# Reading a nanobody interface with an HPF/RaiA family protein

The starting design is a nanobody modelled against the strands of its target, an HPF/RaiA family ribosome-associated protein from Aromatoleum sp. All structures and binding outcomes here are computed, with no experiment behind them.

Target sequence: MQLPLQIVFHGLDPSEAIEARIRAKVEKLETFHHGIMSCRVTVEQQRGHRNHDHRFNVRVDLHIPGHELAVNRNHDADVYVALRDAFNAAGRLLEDEVRQQRGAVKAHELPQHGRIARLDVDGGHGYIETPTGEEVYFSRENVIEPPFENIEVGAEVQFLLEPGKNTLLARRVTVGKHEFGA

Starting nanobody: QVQLQQSGGGLVQAGGSLRLSCAASGRTYDIVRTGWFRQAPGKEREFVGGILSFGGPTTYADSVRGRFTISRDDAKATVYLQMNSLKPEDTAVYYCATLRGSGSRYSASGYDIWGQGTQVTVSS

The predicted pose of the binder on its target:
């Protein structure tokens, strides 16, 4: 597991068992959803009253290209149920985002420019920052040249955006100079 | 609930620098992103830049990239806007705002808690 993960406990003591479960859930989520750039999970315990009967709240915050996603789920007695429900909801939101991106059928044919902002060598992916500050995801299979393993952070690149409304996925990534400076 | 208190600002000559601060209090762990916006007289409020609360890069509008830098101090729950090489066109009321749910990072309508605003005036 290579994505940055922050785990926050509020209203209860940190628990190694809960942290281990969270890490397993994040790892599974990342296996199916390669566009996640960072994640924060907040576990909160509150005292319920008659009009508030739940005791655990789990919040999952996700940073993906172009968007932030957030979900909450509660359970009266079992934090692991709240965890399961929150991560299932997070997975559904991510699936909806992927389907929306795949619905775009027309490619943008003009090259875009950017700079490599982050690389995850073990995960086989990275992120390009554009001049407008947008973050664009790419994977090893999207790289034309040089080989992904030879790409360095800070390198200037050209690429094509996946077609679509909010598509921030790069194709045909090529290291090459642009006429602007770093 | 989250409250934002801004500080900094004032009058500075073109080419000068200022640092703005945005201190959060309350349930600060609910904050996903802090954004800076500005509004010049007679214009729409525009995005300046933003910073994620959990391990993401900073983002900037094209008009300020390379001149402005956003940072945060987690211990103080404070986000800073360092403004260098200021131009008269940067004159505006600057606002910080927080995003606590899902949303677009660039639209003011996605941010739900706002600071009180601070005037920045850049003279020729």

Numbering runs sequentially along each chain, without an antibody scheme. In the binder's CDR1 loop, R27 pairs with target E44, R33 pairs with target E68, and the backbones of Y29 and I31 hydrogen-bond to target R40. In CDR2, F54 lies across target residues 38 to 40 and 61 to 63. CDR3 runs alongside target E68, L69 and A70. All substitutions are in the binder.

## 1. Positions 53 and 58

Problem: How do S to R at position 53 and T to I at position 58 affect recognition of the target?

Solution: Predicted recognition suffers badly. In CDR2, S53 grazes target Q6 and R40, while T58 makes no lasting contact. The variant cannot be placed reliably. Repulsion between the new arginine and target R40 is one possible cause.

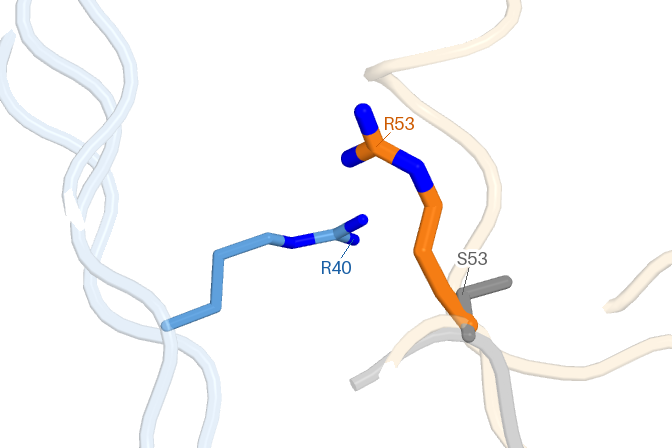
S to R at position 53, overlaid on the earlier pose, with the old side chain gray, the new one orange and target R40 blue. Throughout, dashed lines are the polar contacts of just the one model drawn; the description keeps to bonds found in a majority of the models.

## 2. Positions 57 and 99

Problem: What is the binding outcome of P to Y at position 57 and L to R at position 99?

Solution: A large predicted improvement, making this the best design so far. In CDR3, L99 only brushes target E68, whereas R99 forms a salt bridge with it. In CDR2, Y57 rests against target H63, as proline does. Binder S102 also gains a hydrogen bond to the target E68 backbone. Charge pairing and a broader aromatic surface may both help, and both substitutions carry forward.

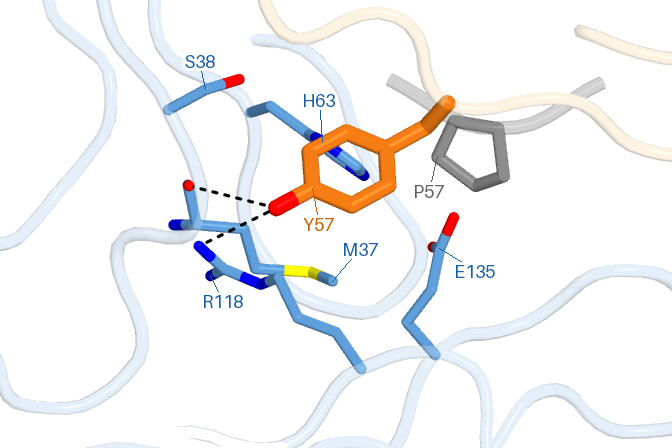
P to Y at position 57, with target M37, S38 and H63.

## 3. Positions 55 and 105

Problem: What happens to binding with G to S at position 55 and R to F at position 105?

Solution: It is predicted to fall sharply, and no dependable pose emerges. G55 in CDR2 sits near target P4 and S38, while R105 in CDR3 forms salt bridges with target E68 and E135. Phenylalanine may suit that acidic patch poorly, or serine may disturb the CDR2 turn.

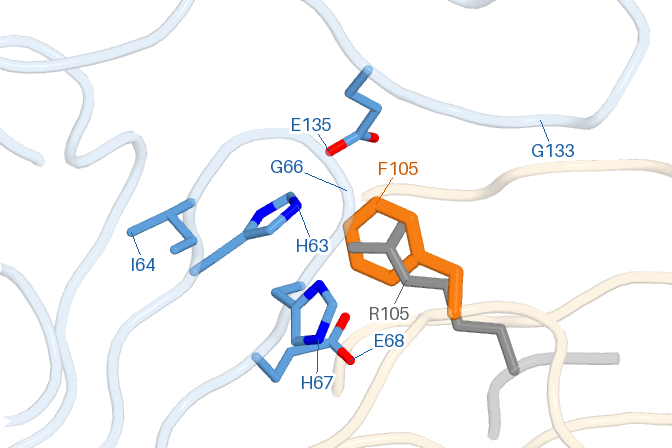
R to F at position 105, with target G66, E68 and E135.

## 4. Positions 27 and 106

Problem: Do R to K at position 27 and Y to V at position 106 weaken or strengthen the grip?

Solution: They weaken the predicted grip. K27 keeps the positive charge but loses the salt bridge to target E44. In CDR3, Y106 lies against target T132 and G133, whereas V106 contacts target E68. The gains, including a salt bridge from binder D30 to target R59, apparently fail to compensate.

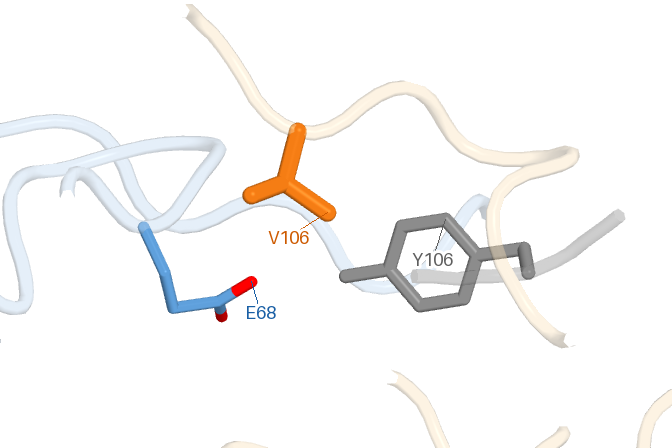
Y to V at position 106 near target E68, with the old binder overlaid on the new pose.

## 5. Positions 101 and 102

Problem: How does recognition respond to G to D at position 101 and S to N at position 102?

Solution: Modelled recognition suffers greatly. Position 101 stays marginally in touch with target R59, and position 102 switches its hydrogen bond from the backbone of target E68 to that of A70. Binder R65 and Y106 lose their bonds to target E129 and G133, respectively, suggesting that the CDR3 changes disturb the wider fit.

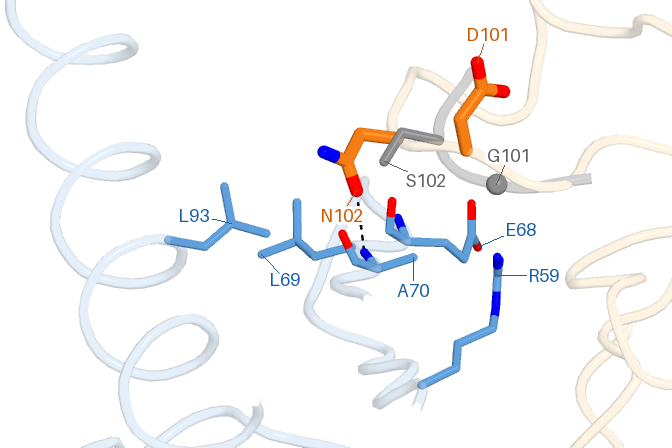
S to N at position 102 and G to D at position 101, with target R59, E68, L69 and A70.

## 6. Positions 27, 30, 53 and 57

Problem: What results from R to Y at position 27, D to E at 30, S to L at 53 and Y to F at 57?

Solution: A large reduction in predicted binding. Y27 gives up the salt bridge to target E44, while positions 30 and 53 stay peripheral. F57 keeps target H63 and also lies against target M37 and R118. These contacts do not clearly explain so large a drop.

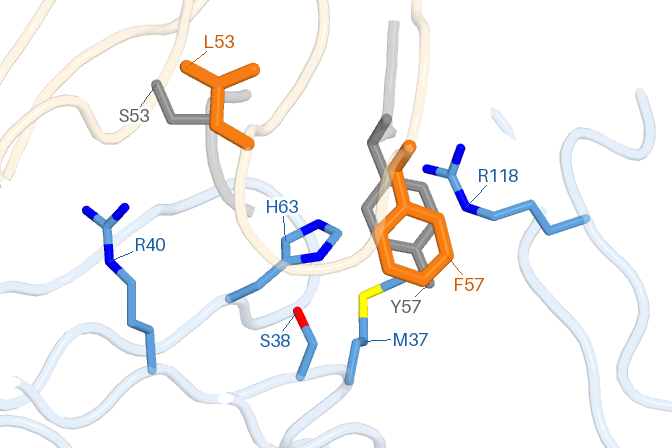
Y to F at position 57 and S to L at position 53, with target M37, R40, H63 and R118.

## 7. Positions 53, 57, 59 and 99

Problem: Where does binding go with S to G at position 53, Y to R at 57, T to Y at 59 and R to Y at 99?

Solution: Predicted binding goes far down, with no convincing placement. In the best design so far, Y57 meets target H63, T59 meets target E129 and R99 pairs with target E68. Tyrosine cannot form that salt bridge, a plausible cost, though any of the four substitutions could contribute.

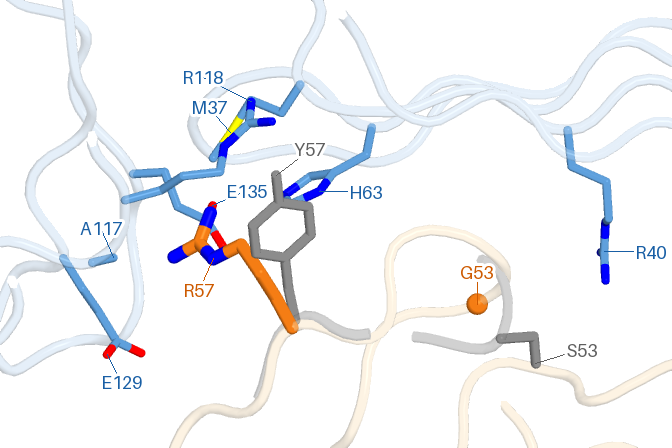
Y to R at position 57 and S to G at position 53, overlaid on the earlier pose, with target R40, H63 and R118.

## 8. Positions 27 and 55

Problem: Do R to L at position 27 and G to I at position 55 tighten or loosen the grip?

Solution: They loosen the computed grip considerably, leaving the pose uncertain. Leucine cannot replace arginine's charge pairing with target E44. Branched isoleucine may also fit poorly where glycine skims target P4 and S38.

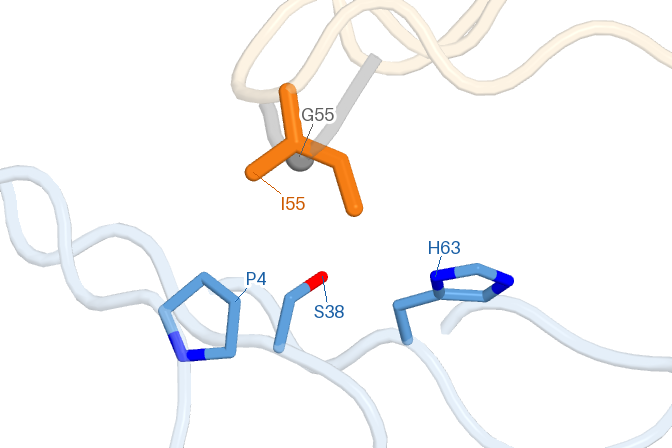
G to I at position 55, with target P4, S38 and H63.

## 9. Positions 53 and 106

Problem: What do S to D at position 53 and Y to N at position 106 mean for recognition?

Solution: Predicted recognition looks essentially the same. D53 turns a glancing contact with target R40 into a salt bridge, while N106 lets go of target T132 and G133. Binder F54 and S102 each lose a hydrogen bond. Gains and losses may cancel, and neither substitution is kept.

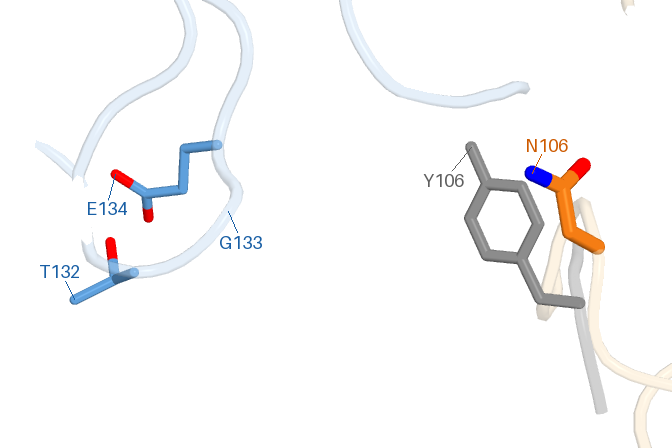
Y to N at position 106, with target T132, G133 and E134.

## 10. Positions 27, 54, 59 and 105

Problem: What is the outcome of R to K at position 27, F to Q at 54, T to E at 59 and R to H at 105?

Solution: A steep reduction in expected binding, without a trustworthy pose. Polar glutamine probably cannot reproduce the broad packing of F54 across the target strands. Position 59 also brings negative charge toward target E129, and histidine is unlikely to keep the salt bridges of R105.

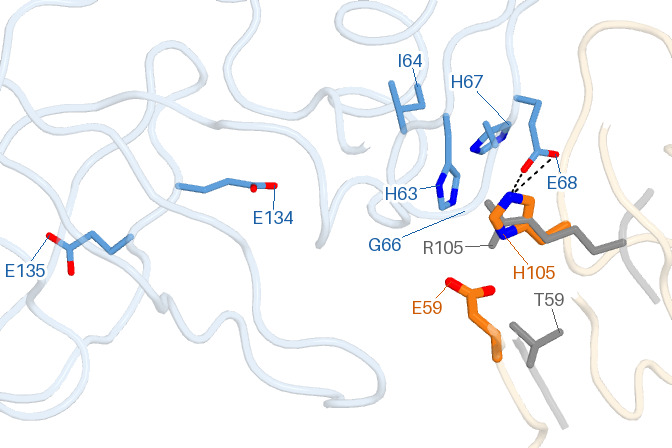
R to H at position 105 and T to E at position 59, with target G66, E68 and E135.

## 11. Positions 27, 32, 105 and 107

Problem: What happens to binding with R to P at position 27, V to I at 32, R to V at 105 and S to L at 107?

Solution: It is predicted to go up, and all four substitutions join the best design so far. In CDR1, the larger I32 reaches target D61 as well as E68. V105 trades arginine's salt bridges for packing and a backbone hydrogen bond with target G66, while binder G103 gains a backbone bond with target E68. Neither P27 nor L107 holds a steady contact, so the bridge to target E44 is dispensable here. Closer backbone pairing along CDR3 may explain the gain, but no substitution is tested alone.

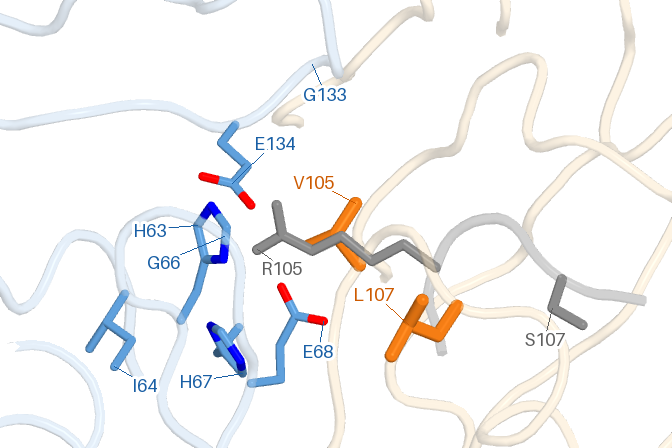
R to V at position 105 and S to L at position 107, with target G66, H67 and E68.

## 12. Positions 55 and 106

Problem: Is the grip stronger or weaker with G to E at position 55 and Y to R at position 106?

Solution: Much weaker, by prediction. E55 goes beyond glycine's light touch on target S38, bonding to it and pairing with target R118. Position 106 leaves target G66 for a salt bridge with target E129. However, binder F54 loses its backbone bond to target S38 and its packing against L62 and H63, which may outweigh the new charge pairs.

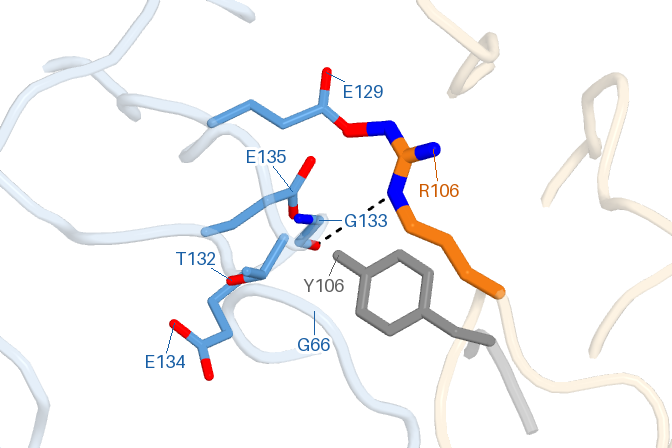
Y to R at position 106, with target G66, E129 and G133.

## 13. Positions 53 and 103

Problem: How is recognition affected by S to N at position 53 and G to N at position 103?

Solution: Computed recognition suffers heavily. Position 53 still only grazes the target, but N103 loses glycine's backbone bond to target E68. Its binder neighbours S102, V105 and Y106 lose contacts too, suggesting that glycine permits the shape CDR3 needs.

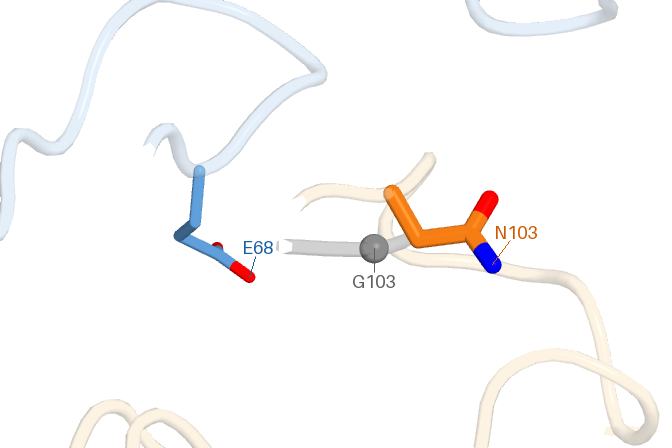
G to N at position 103, with target E68.

## 14. Positions 99 and 100

Problem: What outcome follows R to A at position 99 and R to T at position 100?

Solution: A large reduction in modelled binding. T100 preserves the backbone bond to target R59, but A99 loses both packing and the salt bridge with target E68. The pose shifts, and binder Y29, F54 and Y57 lose hydrogen bonds. R99 may therefore help hold the whole binder in position.

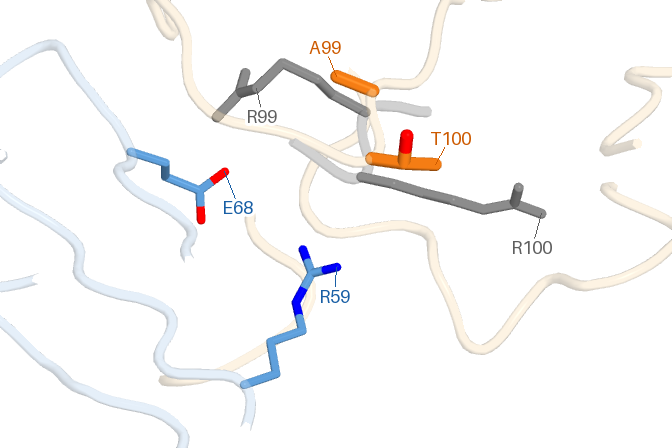
R to T at position 100 and R to A at position 99, with target R59 and E68.

## 15. Positions 54, 101, 105 and 106

Problem: What becomes of binding with F to W at position 54, G to S at 101, V to L at 105 and Y to F at 106?

Solution: It is expected to drop steeply. W54 reaches target Q6 but gives up L62 and H63, and S101 loses glycine's faint contacts. L105 lacks valine's backbone bond to target G66, and position 106 moves from target G66 to G133. Extra bulk at 54 and 105 may spoil a close fit.

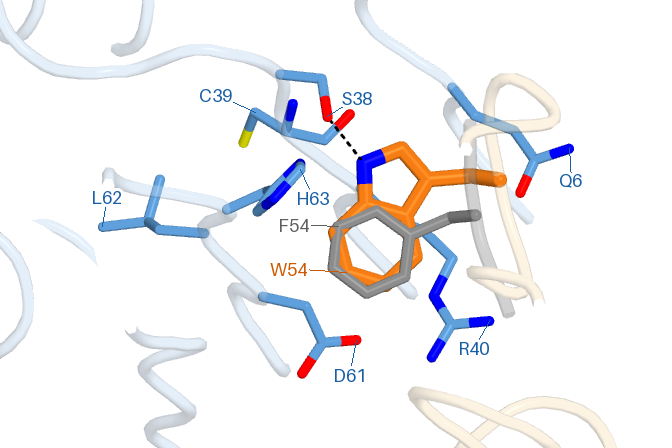
F to W at position 54, with target Q6, S38, R40, D61 and H63.

## What this target wants

The best design overall is variant 11, which includes the substitutions of variant 2. Its predicted binding is far better than the starting design's, with moderate confidence in the interface.

Final nanobody: QVQLQQSGGGLVQAGGSLRLSCAASGPTYDIIRTGWFRQAPGKEREFVGGILSFGGYTTYADSVRGRFTISRDDAKATVYLQMNSLKPEDTAVYYCATRRGSGSVYLASGYDIWGQGTQVTVSS

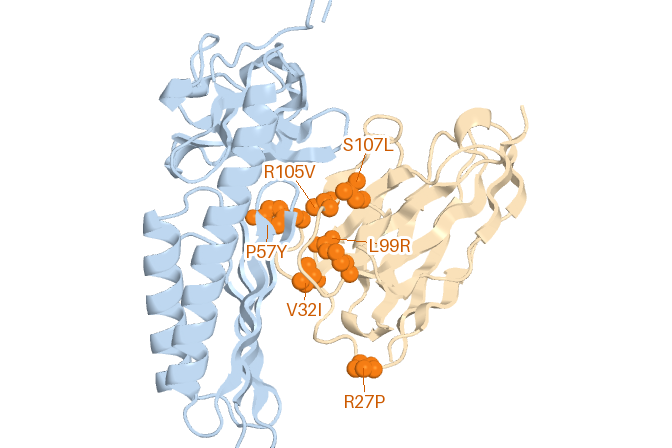
The final complex, with the target pale blue, the binder pale orange and side chains that differ from the start as orange spheres.

The predictions favor phenylalanine at binder position 54 across the target strands, tyrosine at 57 against target M37, S38 and H63, and isoleucine at 32 beside target D61. They favor arginines at 33 and 99 around target E68. Compact S102, G103 and V105 appear to let CDR3 bond with the target backbone, while the CDR1 backbone holds target R40.

Because substitutions come in groups, these preferences remain inferences. The predictions argue against replacing binder F54, G55, R99, G101 or G103, and against adding peripheral salt bridges at the expense of central packing and backbone hydrogen bonds.